Reading the interface between a minibinder and ribosomal protein S24

The target is ribosomal protein S24 from Porodaedalea, possibly just one domain of it. The site is a set of strands and adjoining loops, where positively charged side chains lie among polar and hydrophobic ones. Every structure and outcome here is a prediction, with no measured affinity behind it.

Target sequence: MVTHTQNKIKMIIKTITPRKTLSIRNLRENIDLFIRQTRQSSQHVVMQIKLSYNGKNETLSKKLAMDLNNKKQIKTLRDIATKNFNKIAKDKTELNKTQIFIYYRETSEEAYNNFNDSLSMNNKKDLFDIDDIN

Starting minibinder, 92 residues: QLRRLRRELLRADVDGYVRELLARIEREEIRAPDETLMRIAELAVHARNFAEEARRTGSESALSEAASFYLRLRAVLREVGVEDPGFAPLNN

Co-folded model of the target and the binder:
């Protein structure tokens, strides 16, 4: 007899403090480093990236369902974060005194496959209903 | 009361406090919507960062920012029913 106990999947918080300034190049490098380190133990995640700048919290990437082995999805994530960085930075190419927060939860392959849409990546849905967030 | 908080921010293991608070989130000891958990994490890290700046530089403005972020953190923790052990009890 096997009973499946539904364990809560914890939210993991990765904080990244750039050594000098945050530019598009080192933002993308930090995202790539995160993905390389995380896919060693988790292939499917729901993740969100936030940027703290001048004490304010801005969104670099809304919640996305990700296959961390999918190069197309990784490219899309980097492009989204770059686009939002440019909106936050306006006329600047680098930002001082920043903090990057990456929030993620491991998901199952089944949950990943049930997603509707995550930026049109394989027509998968987000794990979180954005309207339920607020 | 603000004088006591400012002394604690300069003397206490704020980094250890923040690391434990983030670990409590990972262990699911804080039950709240994800948005609120992220607010807790962000407020805690900002309080730590400004406290470290205040210690390194003696900056009164950094200390005021650290206190402000910590007080906001306490308000969120109280809202979700989490008992805050405070800075001094981290070694108790």
């Amino acid at each position: 007899m096997v009973t499946h106990t539904q364990n809560k999947i914890k939210m993991i918080i990765k904080t990244i403090t750039p050594r000098k300034t945050l530019s598009i190049r080192n933002l993308r490098e930090n995202i790539d480093l995160f993905i390389r380190q995380t896919r060693q133990s988790s292939q499917h995640v729901v993740m969100q990236i936030k940027l703290s700048y001048n004490g304010k919290n801005e969104t670099l990437s809304k919640k996305l369902a990700m296959d961390l082995n999918n190069k197309k999805q990784i490219k899309t994530l980097r492009d989204i974060a770059t686009k939002n960085f440019n909106k936050i930075a306006k006329d600047k190419t680098e930002l001082n005194k920043t903090q990057i927060f990456i929030y993620y939860r491991e998901t199952s392959e089944e949950a990943y496959n049930n997603f509707n849409d995550s930026l049109s990546m394989n027509n998968k849905k987000d794990l979180f209903d954005i309207d339920d967030i607020n | 009361q603000l004088r006591r908080l400012r002394r604690e921010l300069l003397r206490a293991d704020v980094d250890g406090y923040v690391r434990e608070l983030l670990a409590r989130i990972e262990r699911e000891e804080i039950r709240a919507p994800d948005e609120t958990l992220m607010r807790i994490a962000e407020l805690a890290v900002h309080a730590r960062n400004f406290a470290e700046e205040a210690r390194r530089t003696g900056s009164e403005s950094a200390l005021s920012e650290a206190a402000s972020f910590y007080l906001r953190l306490r308000a969120v923790l109280r809202e979700v029913g989490v008992e805050d052990p405070g800075f001094a009890p981290l070694n108790n």

The binder meets the site mainly through helix 3, with further contacts from helix 2, the loop between them, and helix 4. Each variant is built on the best design so far and compared with it, beginning with this sequence.

Which better describes the L22I, E28G, D84P variant: a stronger binder than the start, or a weaker one? A stronger one is predicted, so these mutations carry forward. On helix 2, Ile22 rests against target Ile13, which leucine only grazed. In the following loop, Gly28 gives up the glutamate's contact with target Lys10, while loop position 84 has no lasting contact before or after. Closer hydrophobic packing or a freer loop may help, but no single mutation can take the credit.

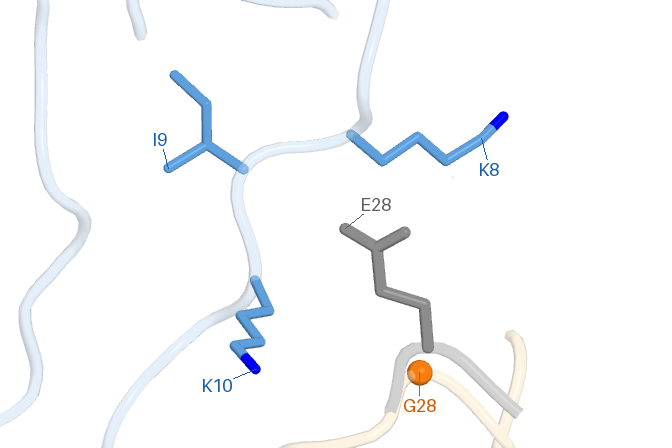
E28G is shown with the old residue in gray, the new one in orange, and target Lys8, Ile9 and Lys10 in blue. Throughout, dashed lines are the polar contacts of just the one model drawn; the discussion ignores those that don't recur across predictions.

What do I25V, E26D and E42R do to binding? They greatly impair predicted binding, leaving no reliable bound arrangement. Beforehand, binder Ile25 lies against target Ile13, and binder Glu26 hydrogen-bonds to that residue's backbone. On helix 3, Glu42 forms a salt bridge with target Lys50 and a hydrogen bond with target Tyr103. Arginine would put like charges together, and the shorter helix 2 side chains may fall short of their partners.

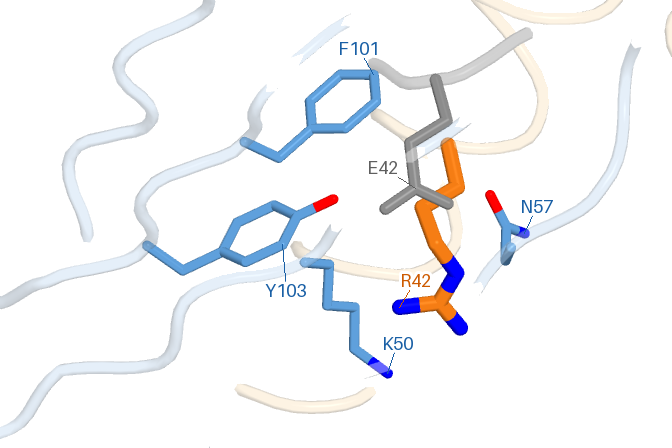
E42R is shown with target Lys50, Asn57, Phe101 and Tyr103.

If we introduce R31K, M38A and H46Q, should we expect the binder to improve? No, expect a steep decline. On helix 3, Met38 nestles among target Met11, Gln48 and Tyr103, whereas alanine touches only Tyr103 and loses the backbone hydrogen bond to it. Binder His46 meets target Ser52 and hydrogen-bonds to Asn57, whereas glutamine simply leans on target Gly55. Loop position 31 stays unengaged, so the thinner helix 3 contacts are the likelier cause.

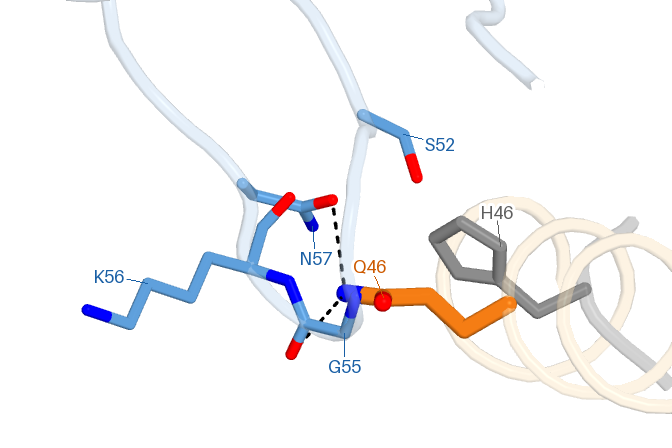
H46Q is shown with target Ser52, Gly55, Lys56 and Asn57.

Which direction does binding move with D34V and E42Q? Sharply downward in the prediction, and the binder's placement becomes uncertain. Asp34, on helix 3, forms salt bridges with target Lys63 and Arg105, as binder Glu42 does with Lys50. Both replacements are neutral. Glutamine keeps roughly the glutamate's shape but cannot form an ion pair, so lost charge is a plausible explanation.

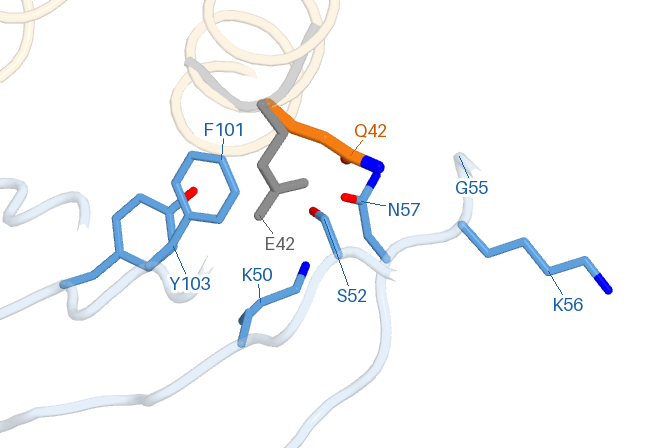
E42Q, laid onto the earlier design's pose, is shown with target Lys50, Asn57, Phe101 and Tyr103.

Is the E42D, V45L, F69W variant a stronger binder than the best design so far, or a weaker one? A much weaker one is predicted, with no dependable docking. Aspartate keeps the charge of Glu42 but has less reach toward target Lys50. Val45 on helix 3 fits against target Gln99 and Phe101, and Phe69 on helix 4 against target Gly55, so larger residues may crowd both spots. Mutations that preserve chemical character still alter geometry.

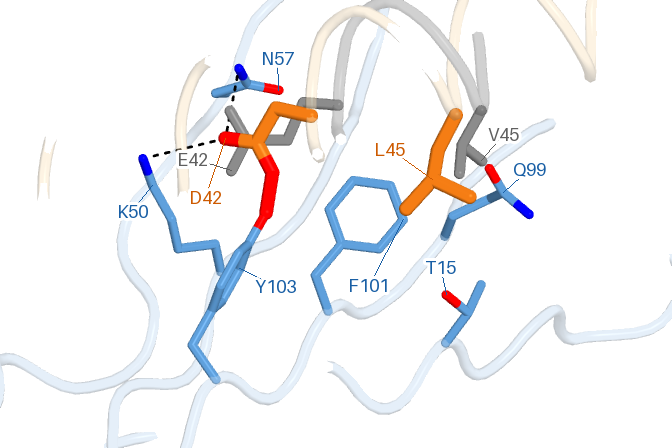
E42D and V45L are shown with target Lys50, Gln99, Phe101 and Tyr103.

How do R31F, E42K and V45T affect binding? They severely impair it in the model, which finds no convincing complex. Binder Arg31 has no regular partner to lose. Lysine at 42, however, reverses the charge facing target Lys50, and threonine at 45 would bring a hydroxyl to a hydrophobic contact with target Phe101. Either could be costly.

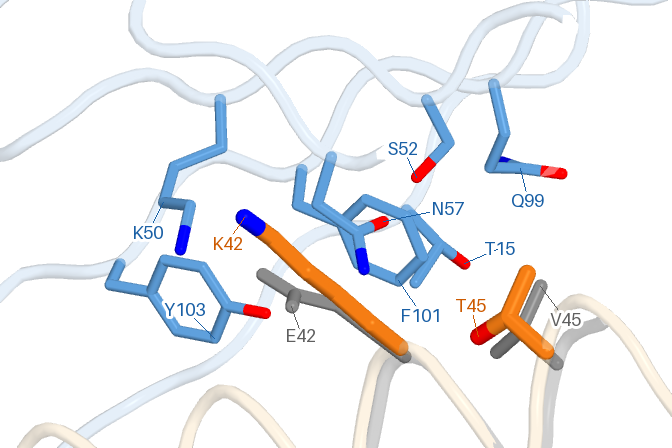
E42K and V45T, laid onto the earlier design's pose, are shown with target Lys50, Gln99 and Phe101.

Should we expect an improvement from R31Q, M38W and R48T? No, a large decline is expected, and the bound position is unclear. Binder Arg31 holds no lasting contact, and Arg48 on helix 3 only brushes target Thr17 and Gln99. Suspicion therefore falls on position 38, where a rigid tryptophan may not fit the space that flexible methionine occupies among target Met11, Gln48 and Tyr103.

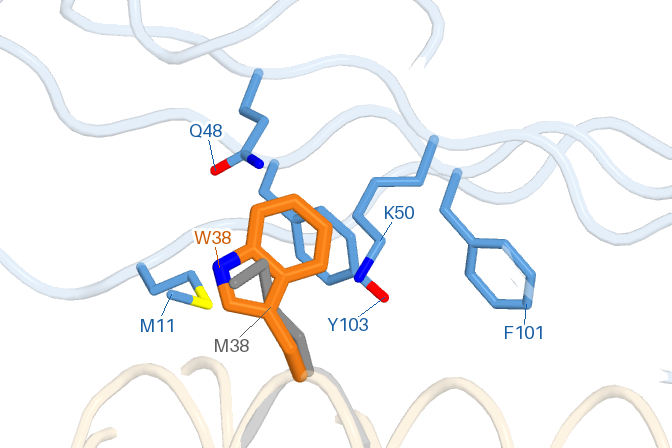
M38W, laid onto the earlier design's pose, is shown with target Met11, Gln48 and Tyr103.

Which way does binding go with E26I and P33V? Downward, by prediction. Binder Glu26 lies on target Ile12 and hydrogen-bonds to the backbone of Ile13. An isoleucine side chain cannot make that bond and merely skims the strand. Loop position 33 stays unengaged. Elsewhere, binder Phe50 gains contact with target Gly55, but the hydrogen bonds from the binder's Met38 backbone to Tyr103 and from its Asn49 to Gln99 disappear, suggesting that the disturbance spreads along helix 3.

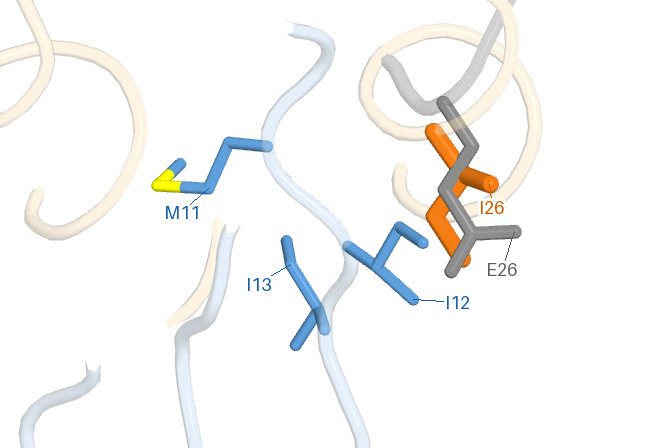
E26I is shown with target Met11, Ile12 and Ile13.

Which better describes the E26D, E42V, V45W variant: stronger or weaker? Far weaker as modelled, with no trustworthy placement. Valine at 42 can offer neither the salt bridge to target Lys50 nor a side-chain hydrogen bond to Tyr103. Tryptophan at 45 may overfill the space beside target Phe101, and aspartate at 26 may miss the target's backbone.

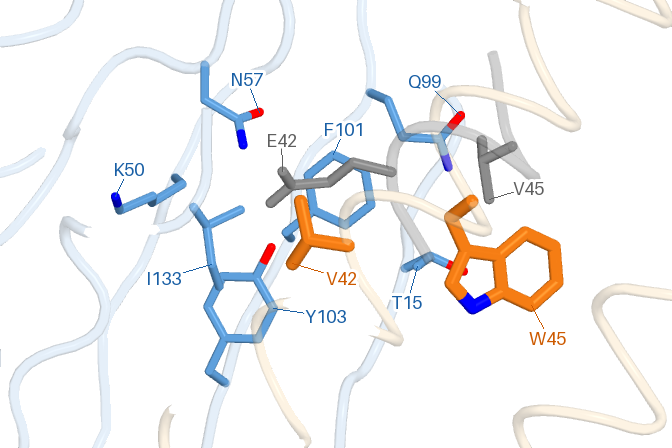
E42V and V45W are shown with target Lys50, Gln99, Phe101 and Tyr103.

What do M38Q and E79S do to binding? They enhance predicted binding, and this variant becomes the best design so far. Binder Gln38 gives up methionine's contact with target Met11 but hydrogen-bonds to Gln48 and Lys50, while keeping its packing and backbone hydrogen bond with Tyr103. Position 79, on helix 4, has no steady partner in either form. Glutamine, similar to methionine in length but polar at the tip, is thus the likelier contributor, though it is not tested alone.

The binder also shifts. Its Ile22 and Ile25 now rest on target Met11, with Ile25 leaving Ile13. Its Glu26 leaves target Ile12 and Ile13 to lie against Lys10 and hydrogen-bond to the Met11 backbone.

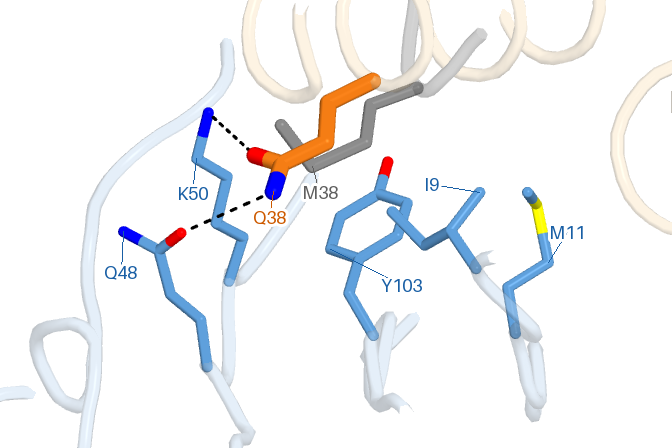
M38Q is shown with target Ile9, Met11, Gln48, Lys50 and Tyr103.

If we introduce I25L, L37Y and E42W, should the binder improve? No, expect a heavy loss, with no credible bound structure. Leucine reshapes the side chain lying on target Met11, and tyrosine adds bulk on helix 3 where Leu37 hardly reaches target Ile9. Tryptophan removes the charge paired with target Lys50, and any aromatic packing it might offer apparently cannot rescue the combination.

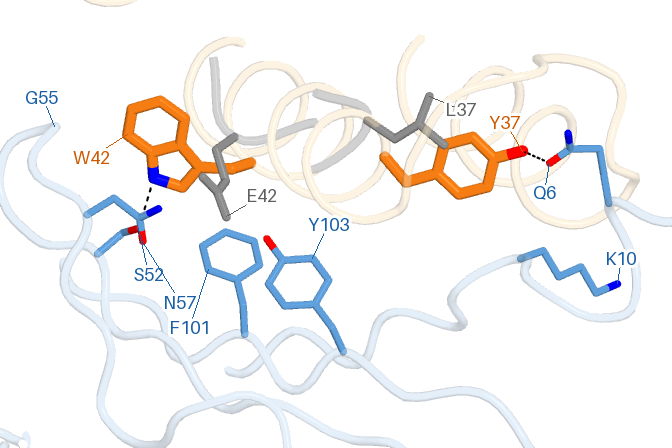
E42W and L37Y are shown with target Lys10, Asn57, Phe101 and Tyr103.

Where does binding move with G28S and L37W? Far downward, as computed. Binder position 28 trades a faint touch on target Lys8 for one on Lys10, and Trp37 settles onto target Met11. The binder shifts, its Ile22 and Ile25 lose Met11, and its Ile25 and Glu26 return to target Ile13 and Ile12, respectively. The tryptophan may displace helix 2, gaining a contact at the expense of better ones.

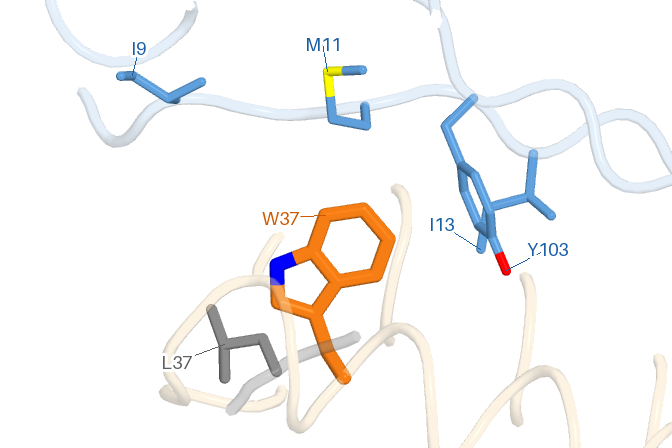
L37W is shown with target Ile9, Met11, Ile13 and Tyr103.

Do I25R, E26S and D34L make a stronger binder or a weaker one? A much weaker one is predicted, and its docking is unresolved. Arginine brings charge to the hydrophobic contact with target Met11, and serine may be too short to reach that residue's backbone. Leucine could conceivably lie on target Ile9 as Asp34 does, but cannot form the salt bridges with target Lys63 and Arg105.

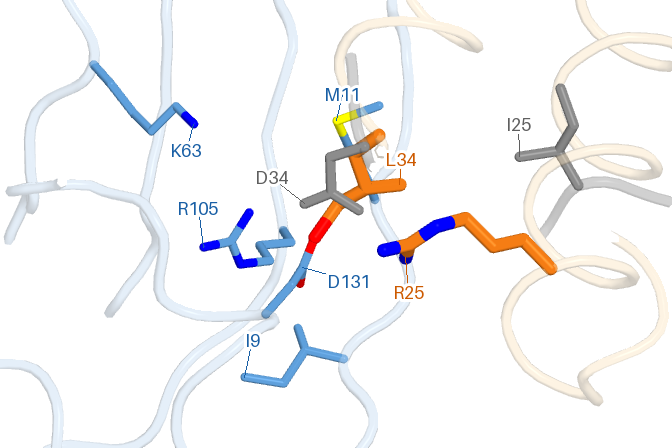
D34L and I25R are shown with target Ile9, Met11, Lys63 and Arg105.

What happens to binding with I25E, D34E and N49D? It is badly impaired in the prediction, which offers no settled arrangement. Glu25 would put a charge against target Met11, and Glu34 lengthens the side chain paired with target Lys63 and Arg105. On helix 3, Asn49 touches target Lys97 and hydrogen-bonds to Gln99, and aspartate lacks its donor group. A positively charged site does not seem to reward added acids indiscriminately.

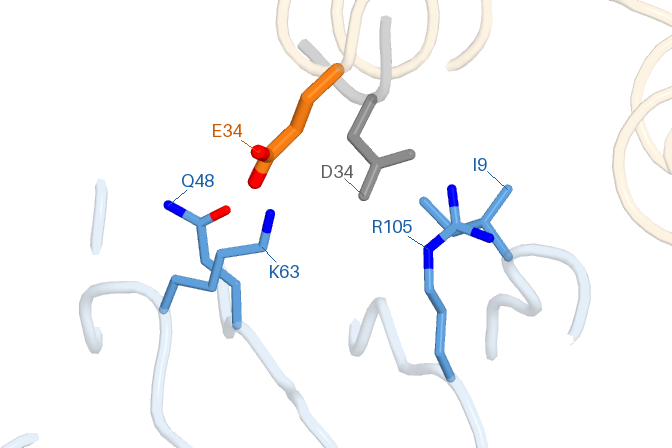
D34E, laid onto the earlier design's pose, is shown with target Ile9, Gln48, Lys63 and Arg105.

Would we expect R27Q, A41L and N49L to improve the binder? No, expect a large decline. Position 27, on helix 2, loses a glancing contact with target Lys8. On helix 3, Ala41 sits against target Met11, whereas leucine reaches Ile13 and Phe101. Leu49 still touches target Lys97 but loses the hydrogen bond to Gln99. Binder Leu37 picks up Met11, while binder Ile22 and Glu26 lose their hold on that strand. Extra bulk at 41 may lever helix 2 away.

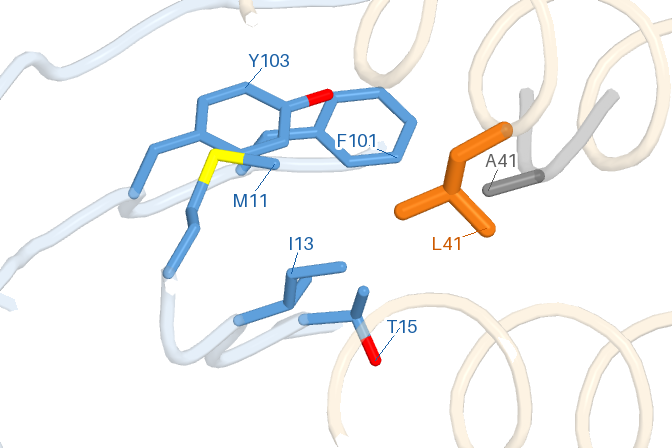
A41L is shown with target Met11, Ile13 and Phe101.

In which direction do E26D, G28L and E42L move binding? Steeply downward in the model, with no reliable fit to the target. Leucine at 42 cannot reproduce the polar bonds to target Lys50 and Tyr103. Aspartate shortens the reach toward the target's Met11 backbone, and replacing glycine may constrain the binder's loop near target Lys8.

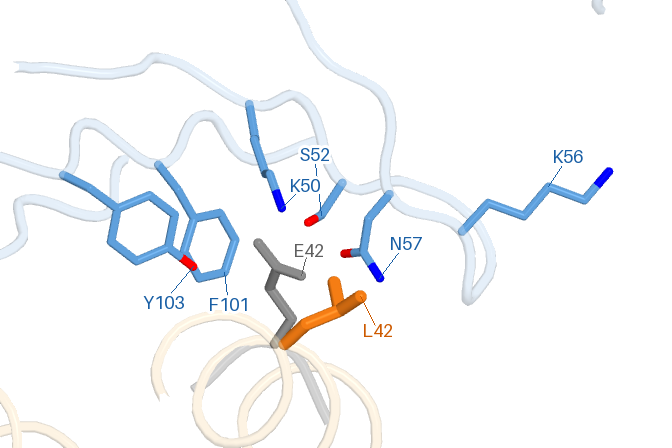
E42L, laid onto the earlier design's pose, is shown with target Lys50, Asn57, Phe101 and Tyr103.

Is the E26M, Q38F variant stronger or weaker than the best design so far? Far weaker, by prediction, and where it would sit is uncertain. Both mutations replace hydrogen-bonding side chains with hydrophobic ones. Binder Glu26 bonds to the target's Met11 backbone and binder Gln38 to target Gln48 and Lys50, so those groups may be left without partners. The phenyl ring may also crowd target Tyr103.

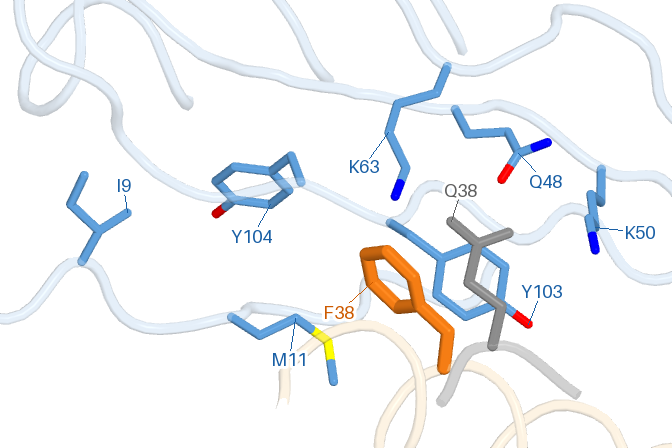
Q38F is shown with target Met11, Gln48, Lys50 and Tyr103.

The best design overall carries L22I, E28G, M38Q, E79S and D84P. It is predicted to bind far better than the start, and its interface is modelled with confidence.

Final sequence: QLRRLRRELLRADVDGYVRELIARIERGEIRAPDETLQRIAELAVHARNFAEEARRTGSESALSEAASFYLRLRAVLRSVGVEPPGFAPLNN

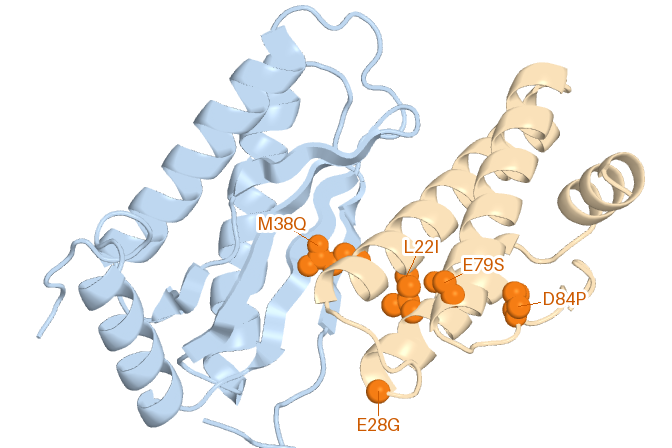
The whole final complex is shown with the target in pale blue, the binder in pale orange, and side chains that differ from the start as orange spheres.

What, then, does this target want from a binder? Since every variant combines mutations, each lesson about a single position is an inference. The predictions favor well-placed acids on helix 3, with Asp34 facing target Lys63 and Arg105, and Glu42 facing Lys50 and Tyr103. Every variant that replaces either fares far worse, even with the charge preserved. Between them, they favor a flexible, unbranched residue at 38, preferably a glutamine that bonds to target Gln48 and Lys50.

The favored design covers target Met11 with compact hydrophobic residues, Ile22, Ile25 and Ala41, and meets target Phe101 with Val45. Its Glu26, His46 and Asn49 hydrogen-bond to the target's Met11 backbone, Asn57 and Gln99, respectively. Along the target's loops, binder Phe50 and Phe69 rest on Asn54 and Gly55, and binder Glu52 pairs with Lys97. The predictions argue against neutralizing, reversing or resizing the acids at 34 and 42, putting large rings at 37, 38 or 45, enlarging 41, placing charge at 25, and trading hydrogen-bonding side chains for hydrophobic ones.